# Tuning a minibinder against a Ner DNA-binding domain

The target is a bacterial protein containing a Ner winged helix-turn-helix DNA-binding domain. The site spans helices and loops, mixing exposed hydrophobic side chains with lysines and arginines.

Target sequence: MPSPATEPTDWHPEDIKAAVRKTGVTLTALAQRHGLAGSAVRVTLIKPWPRVEAIVAAHLGRRPQDIWPSRYDASGQPLRGRRPGTAQASRSPSSPHRQKRGAR

Starting minibinder, 83 residues: GLRPFSFAEIIEIMRADGLPQIAIDAVIAFDKDPTKENAKKMYDLMFYYLSQDAIDRIFANGLDKSKMSDRARDIIIEVYLND

Predicted structure:
């Protein structure tokens, strides 16, 4: 085997930056192109932010979970998922907590 | 982009959204005593407790650097915003 089987790990932030730059745009320009502050891509390199992760991944022709496996579950849903309001919690009394308990 | 938020405005959003005082206090602490440790705690707690809609509102516009101390701005730029 030329390389060992790798467990999926998040891309290194420098590898993500390099991949974006190879498409001919800066991180700032990518963010601004989507109506975001010029820092938004850089922020998501450090913190989970599914909206911006999706923008970066789409720009690179990849899924967000391919770049940040630690941030997504096996179905490809973000662990820090958007709350859809009260639709799924139509029985609000059964959802007593909003605190994270670790891997959310 | 759109108008960025000051720390005072961010604190108002967090209070209106009903976030725990520990998260609000972390923003206050960084504003009063800008250190890399306090910045990390502030970002960790904000991203942990804020809804995705609130994160989008607050961070899509960026932080209002004109309302930060020079030290706070340098720490934010160095650690989180440096391109």
């Amino acid at each position: 085997m030329p390389s060992p089987a790798t467990e999926p790990t998040d891309w290194h932030p420098e590898d993500i930056k390099a991949a974006v730059r190879k498409t001919g745009v800066t991180l700032t320009a990518l963010a601004q192109r989507h109506g975001l502050a010029g820092s938004a891509v850089r922020v998501t390199l450090i913190k989970p932010w599914p909206r911006v992760e999706a923008i970066v991944a789409a720009h690179l022709g990849r899924r967000p979970q391919d770049i940040w496996p630690s941030r997504y579950d096996a179905s490809g849903q973000p662990l820090r998922g958007r709350r859809p309001g009260t639709a799924q919690a139509s029985r609000s009394p059964s959802s007593p907590h909003r605190q994270k308990r670790g891997a959310r | 982009g759109l108008r960025p938020f000051s720390f005072a405005e961010i604190i108002e959003i967090m209070r209106a959204d009903g976030l725990p005082q520990i998260a609000i206090d972390a923003v206050i602490a960084f504003d009063k005593d800008p250190t890399k440790e306090n910045a990390k705690k502030m970002y960790d707690l904000m991203f942990y407790y804020l809804s995705q809609d609130a994160i989008d509102r607050i961070f899509a516009n960026g932080l209002d650097k004109s309302k930060m101390s020079d030290r706070a701005r340098d720490i934010i730029i160095e650690v989180y915003l440096n391109d």

Every structure and binding change here comes from a computational model, and none is measured. Each round mutates the binder and compares it with the best design so far, called the reference.

## 1. Y80->F

Problem: Is Y80->F a predicted gain, loss, or wash?

Solution: A wash. Y80, in binder helix 5, rests against the target's I46. Phenylalanine keeps the ring and drops the hydroxyl, but its placement is too uncertain to tell whether the contact survives. The starting design remains the reference.

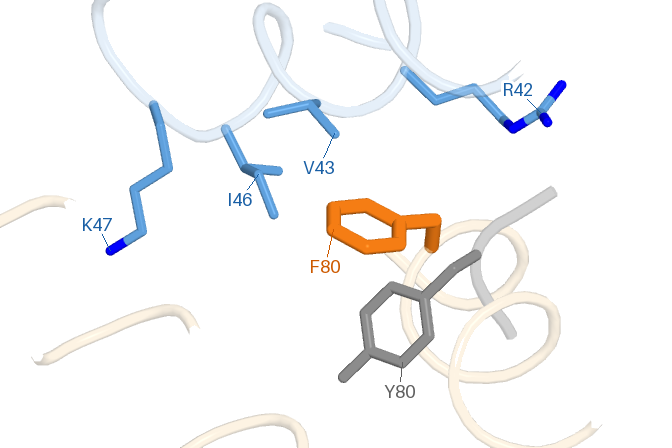
Y80->F near target I46 and K47, with the old side chain gray, the new one orange and target residues blue. Only one of the repeated predictions is pictured each time, with dashes for its possible hydrogen bonds; the discussion ignores those that don't recur across predictions.

## 2. Q52->E

Problem: Is Q52->E predicted to strengthen or weaken binding?

Solution: Neither, so Q52 stays. At this helix 4 position, both side chains lie against the target's P50. Their similar shape may matter more than the added charge.

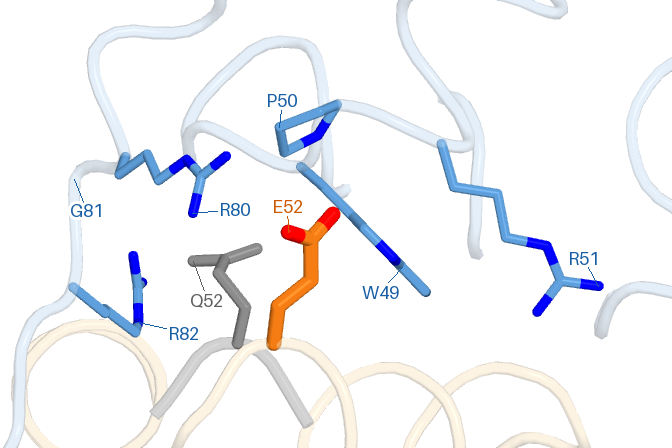
Q52->E beside target P50, R51 and R80.

## 3. I55->K

Problem: Is I55->K favourable or unfavourable for modelled binding?

Solution: Unfavourable. I55, in helix 4, packs against the target's W49, while the lysine variant cannot be placed reliably. A flexible, charged side chain probably makes a poorer partner for that broad ring. I55 is kept.

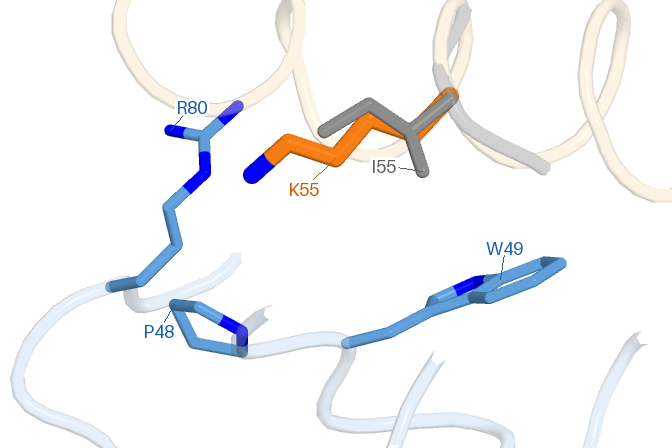
I55->K laid onto the reference pose, near target P48, W49 and R80.

## 4. Q52->E/G62->I

Problem: Quick check on Q52->E/G62->I: predicted gain, loss, or wash?

Solution: Loss, and both are dropped. In the reference, Q52 meets target P50 and the loop residue G62 grazes target A37. The variant's arrangement is unclear. Since Q52->E alone is neutral, suspicion falls on isoleucine, which may crowd or stiffen the loop.

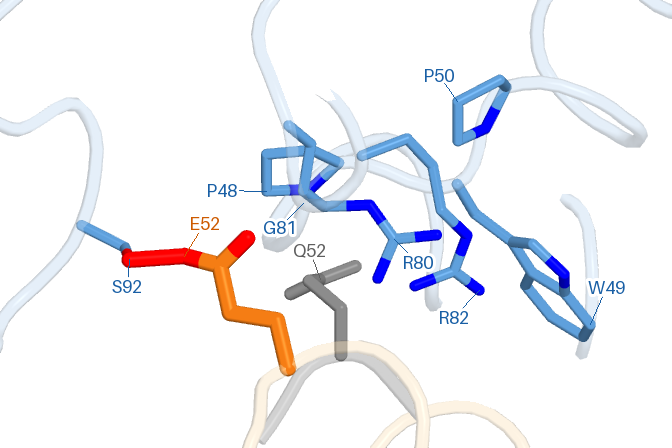
The Q52->E half of the pair, near target W49, P50 and R80.

## 5. D83->A

Problem: Should we expect D83->A to strengthen or weaken binding?

Solution: It is predicted to weaken it, so D83 stays. This terminal binder residue hydrogen-bonds to the target's T28. With alanine the model finds no dependable pose, perhaps because the tail loses a polar attachment.

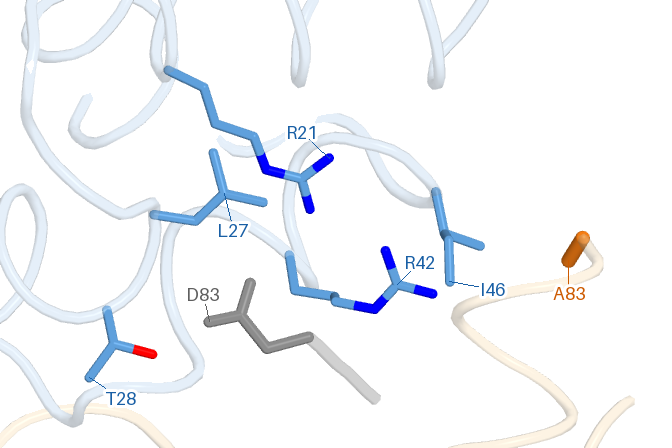
D83->A overlaid on the reference pose, near target R21, T28 and R42.

## 6. D44->R/D53->L

Problem: Does the model find D44->R/D53->L favourable or unfavourable?

Solution: Unfavourable, and neither is kept. D44, in helix 3, forms a salt bridge with target K47, whereas D53, in helix 4, has no consistent target partner. Putting arginine opposite lysine could turn attraction into repulsion, but the new geometry is uncertain and neither mutation is tested alone.

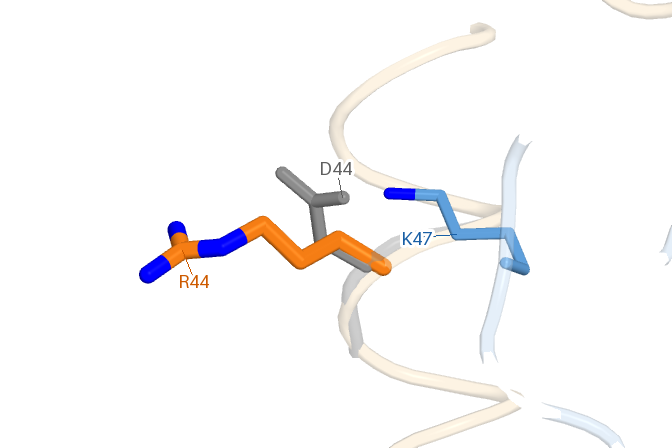
D44->R superimposed on the reference pose, beside target K47.

## 7. F47->E/Y80->W

Problem: Does F47->E/Y80->W compute as a gain, loss, or wash?

Solution: A loss, leaving the reference unchanged. F47, in helix 3, nestles against target V43, K47 and W49, and Y80 covers target I46. Glutamate may forfeit hydrophobic packing and tryptophan may be too bulky. With two changes and no trustworthy pose, the blame cannot be divided.

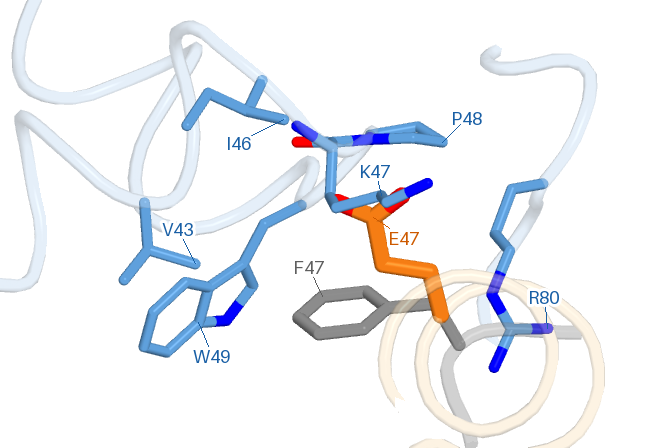
F47->E laid onto the reference pose, among target V43, K47 and W49.

## 8. A60->G

Problem: Is A60->G predicted to tighten or loosen binding?

Solution: To tighten it greatly, making this the new reference. Both residues join helix 4 to target A37 through a backbone-to-backbone hydrogen bond, but with glycine the binder's L2 also packs against A37. Removing a methyl group plausibly lets the surfaces fit more closely.

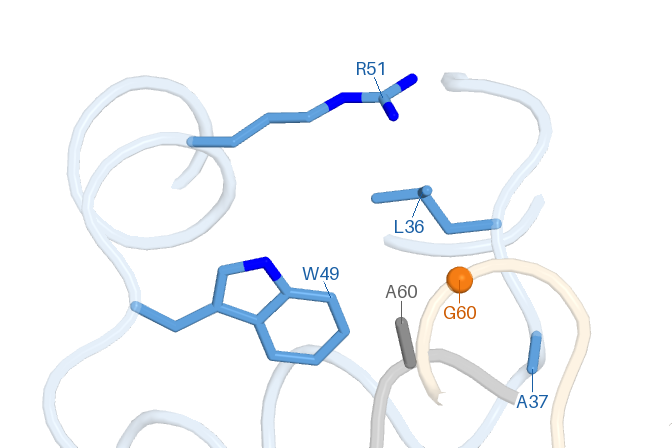
A60->G beside target L36, A37 and W49.

## 9. Q52->F

Problem: Is Q52->F favourable or unfavourable for predicted binding?

Solution: Strongly unfavourable, so Q52 stays. In this reference it touches target P50 and R80. Phenylalanine keeps P50 but trades R80 for R82. The binder shifts, and its L50 loses a backbone hydrogen bond to target R80, suggesting that the ring is awkward to accommodate.

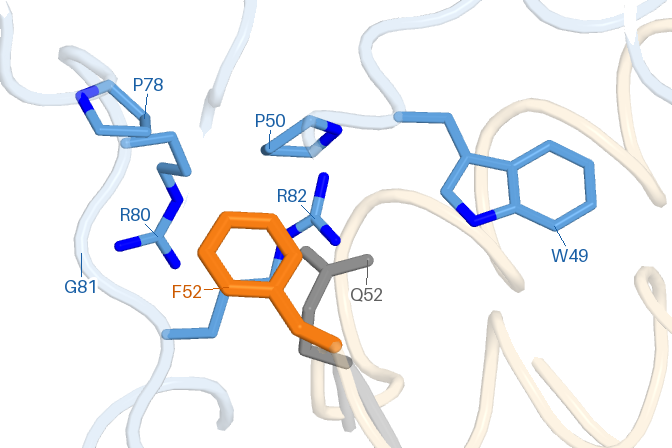
Q52->F near target P50, R80 and R82.

## 10. L81->D

Problem: What is the prediction for L81->D: gain, loss, or wash?

Solution: Gain, and it joins the reference. In the binder's tail, leucine only brushes target R42, while aspartate settles against target S39. The pose moves, bringing binder F47 onto target W49 but breaking the bond between binder L50 and target R80. An acidic residue probably suits this polar, positively charged neighbourhood.

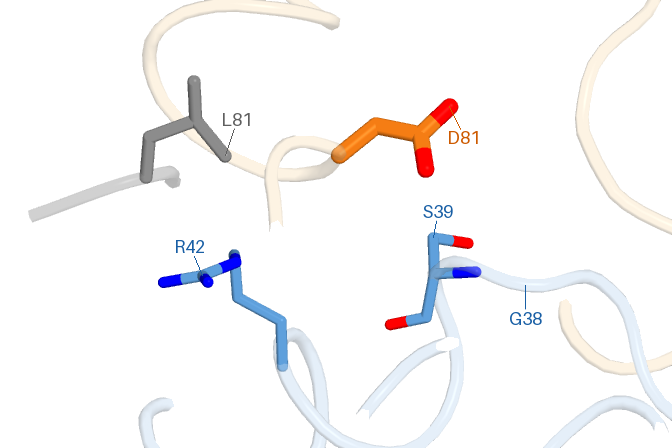
L81->D near target S39 and R42, with the old binder laid onto the new pose.

## 11. F59->I

Problem: Does F59->I strengthen or weaken modelled binding?

Solution: Modelled binding weakens sharply, and F59 is retained. Its ring extends from helix 4 onto target W49. The isoleucine variant has no clear docking arrangement, and a shorter, branched side chain likely cannot reproduce that aromatic contact.

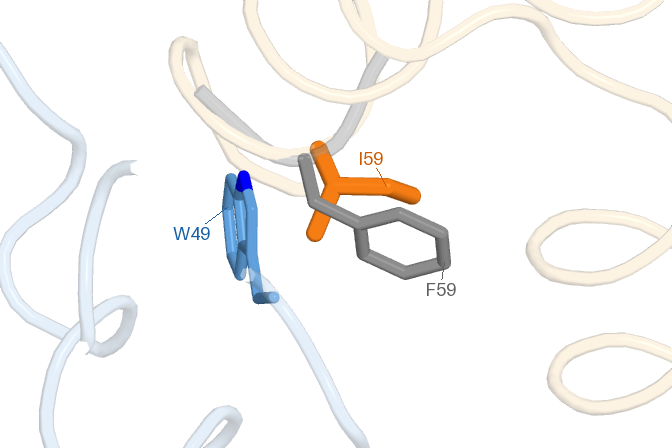
F59->I beside target W49.

## 12. G60->L

Problem: Does the prediction favour or disfavour G60->L?

Solution: It heavily disfavours it, so glycine stays. G60 bonds to the backbone of target A37, while leucine leaves the pose unresolved. Given that glycine also beats alanine, there seems to be little room for a side chain.

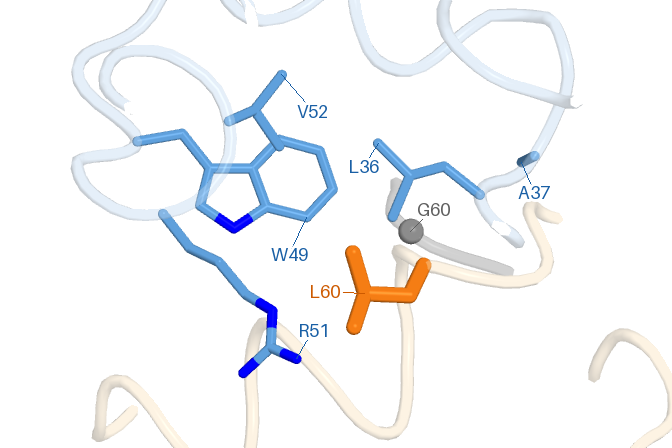
G60->L near target L36, A37 and R51.

## 13. D81->E/N82->P

Problem: Quick check on D81->E/N82->P: computed gain, loss, or wash?

Solution: Gain, and both carry forward. E81 keeps the contact with target S39 and takes over from N82 in making a backbone hydrogen bond to target R42. P82 leans on target I46. Elsewhere, binder Y49 reaches target P84, while binder F47 leaves target W49. Proline may steady the tail and add nonpolar contact, but the credit belongs to the pair.

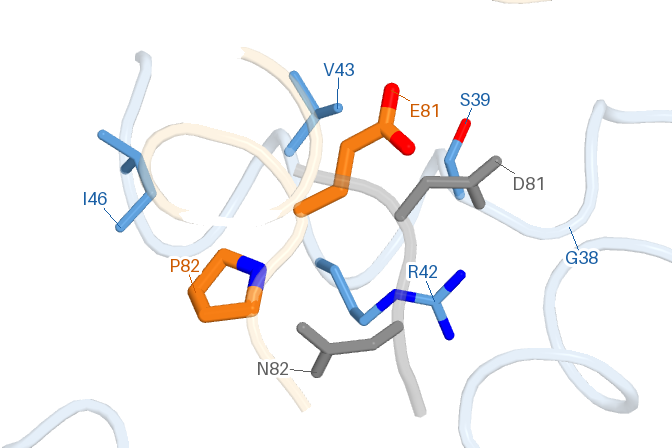
D81->E/N82->P alongside target S39, R42 and I46.

## 14. F59->Y

Problem: Is F59->Y expected to strengthen or weaken binding?

Solution: To weaken it greatly, so F59 stays. Tyrosine still meets target W49, but binder E81 and D83 lose their backbone hydrogen bonds to target R42 and K17. Target K47 also loses contact with binder Y43 and ends up near the like-charged binder K40. The contacts do not show how one hydroxyl causes such scattered changes.

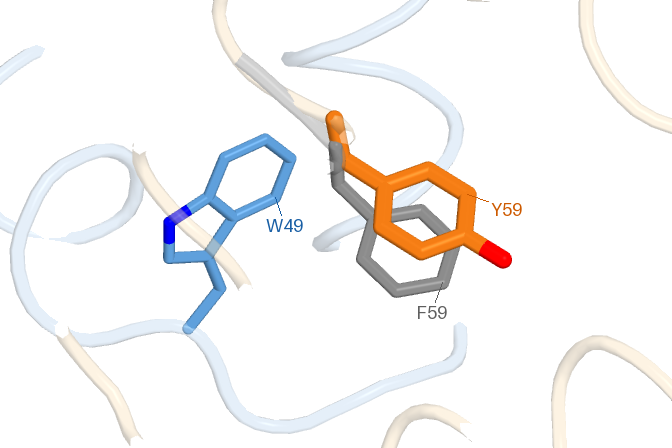
F59->Y next to target W49.

## 15. D83->S

Problem: Is D83->S favourable or unfavourable in the model?

Solution: Neither, and the reference stands. Both residues make a backbone hydrogen bond to target K17, although the pose shifts and binder Y49 leaves target P84. Serine may be tolerated where alanine was not because it is polar, or because the tail now sits differently.

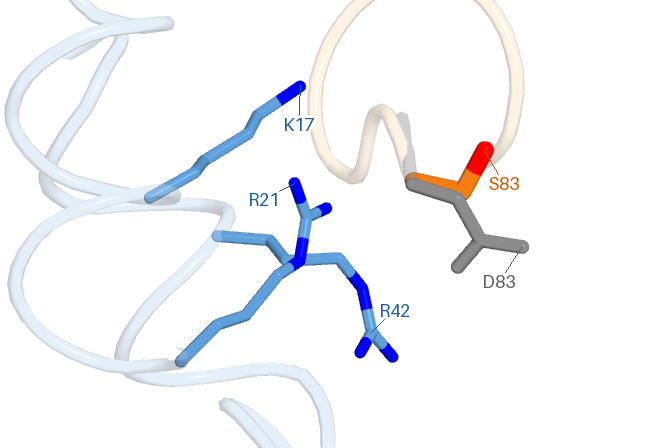
D83->S near target K17, R21 and R42.

## 16. I55->E

Problem: Is I55->E a predicted gain, loss, or wash?

Solution: A large loss, so I55 remains. Isoleucine lies against target W49, and the glutamate variant cannot be positioned with confidence. Both charges have now fared poorly here, which points to a need for hydrophobic packing.

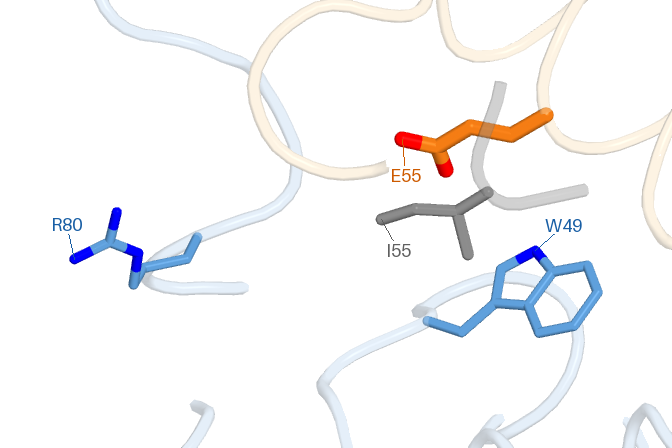
I55->E near target W49 and R80.

## What this target wants

The best design, from round 13, carries A60->G/L81->E/N82->P relative to the start. It is predicted to bind far better, with a confidently modelled interface.

Final sequence: GLRPFSFAEIIEIMRADGLPQIAIDAVIAFDKDPTKENAKKMYDLMFYYLSQDAIDRIFGNGLDKSKMSDRARDIIIEVYEPD

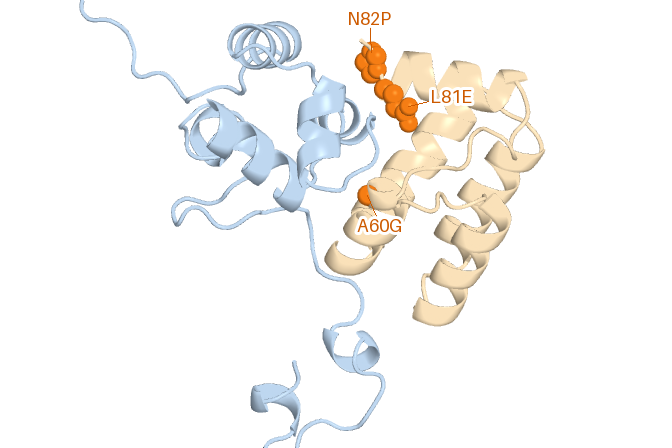
The final complex, with the target pale blue, the binder pale orange and side chains that differ from the start as orange spheres.

The predictions favour hydrophobic packing on target W49 from binder I55 and F59, and glycine at binder position 60, where the backbone meets target A37. In the tail, they prefer an acidic residue at 81 near target S39 and R42, best of all glutamate paired with P82 against target I46. Binder D44 and F47 against target K47, and an aromatic residue at 80 against target I46, also look worth keeping, though the evidence is less direct.

On the binder, the predictions argue against charge at 55, isoleucine or tyrosine at 59, phenylalanine at 52, and bulk at 60 and probably 62. At 83, a small polar residue looks safer than alanine.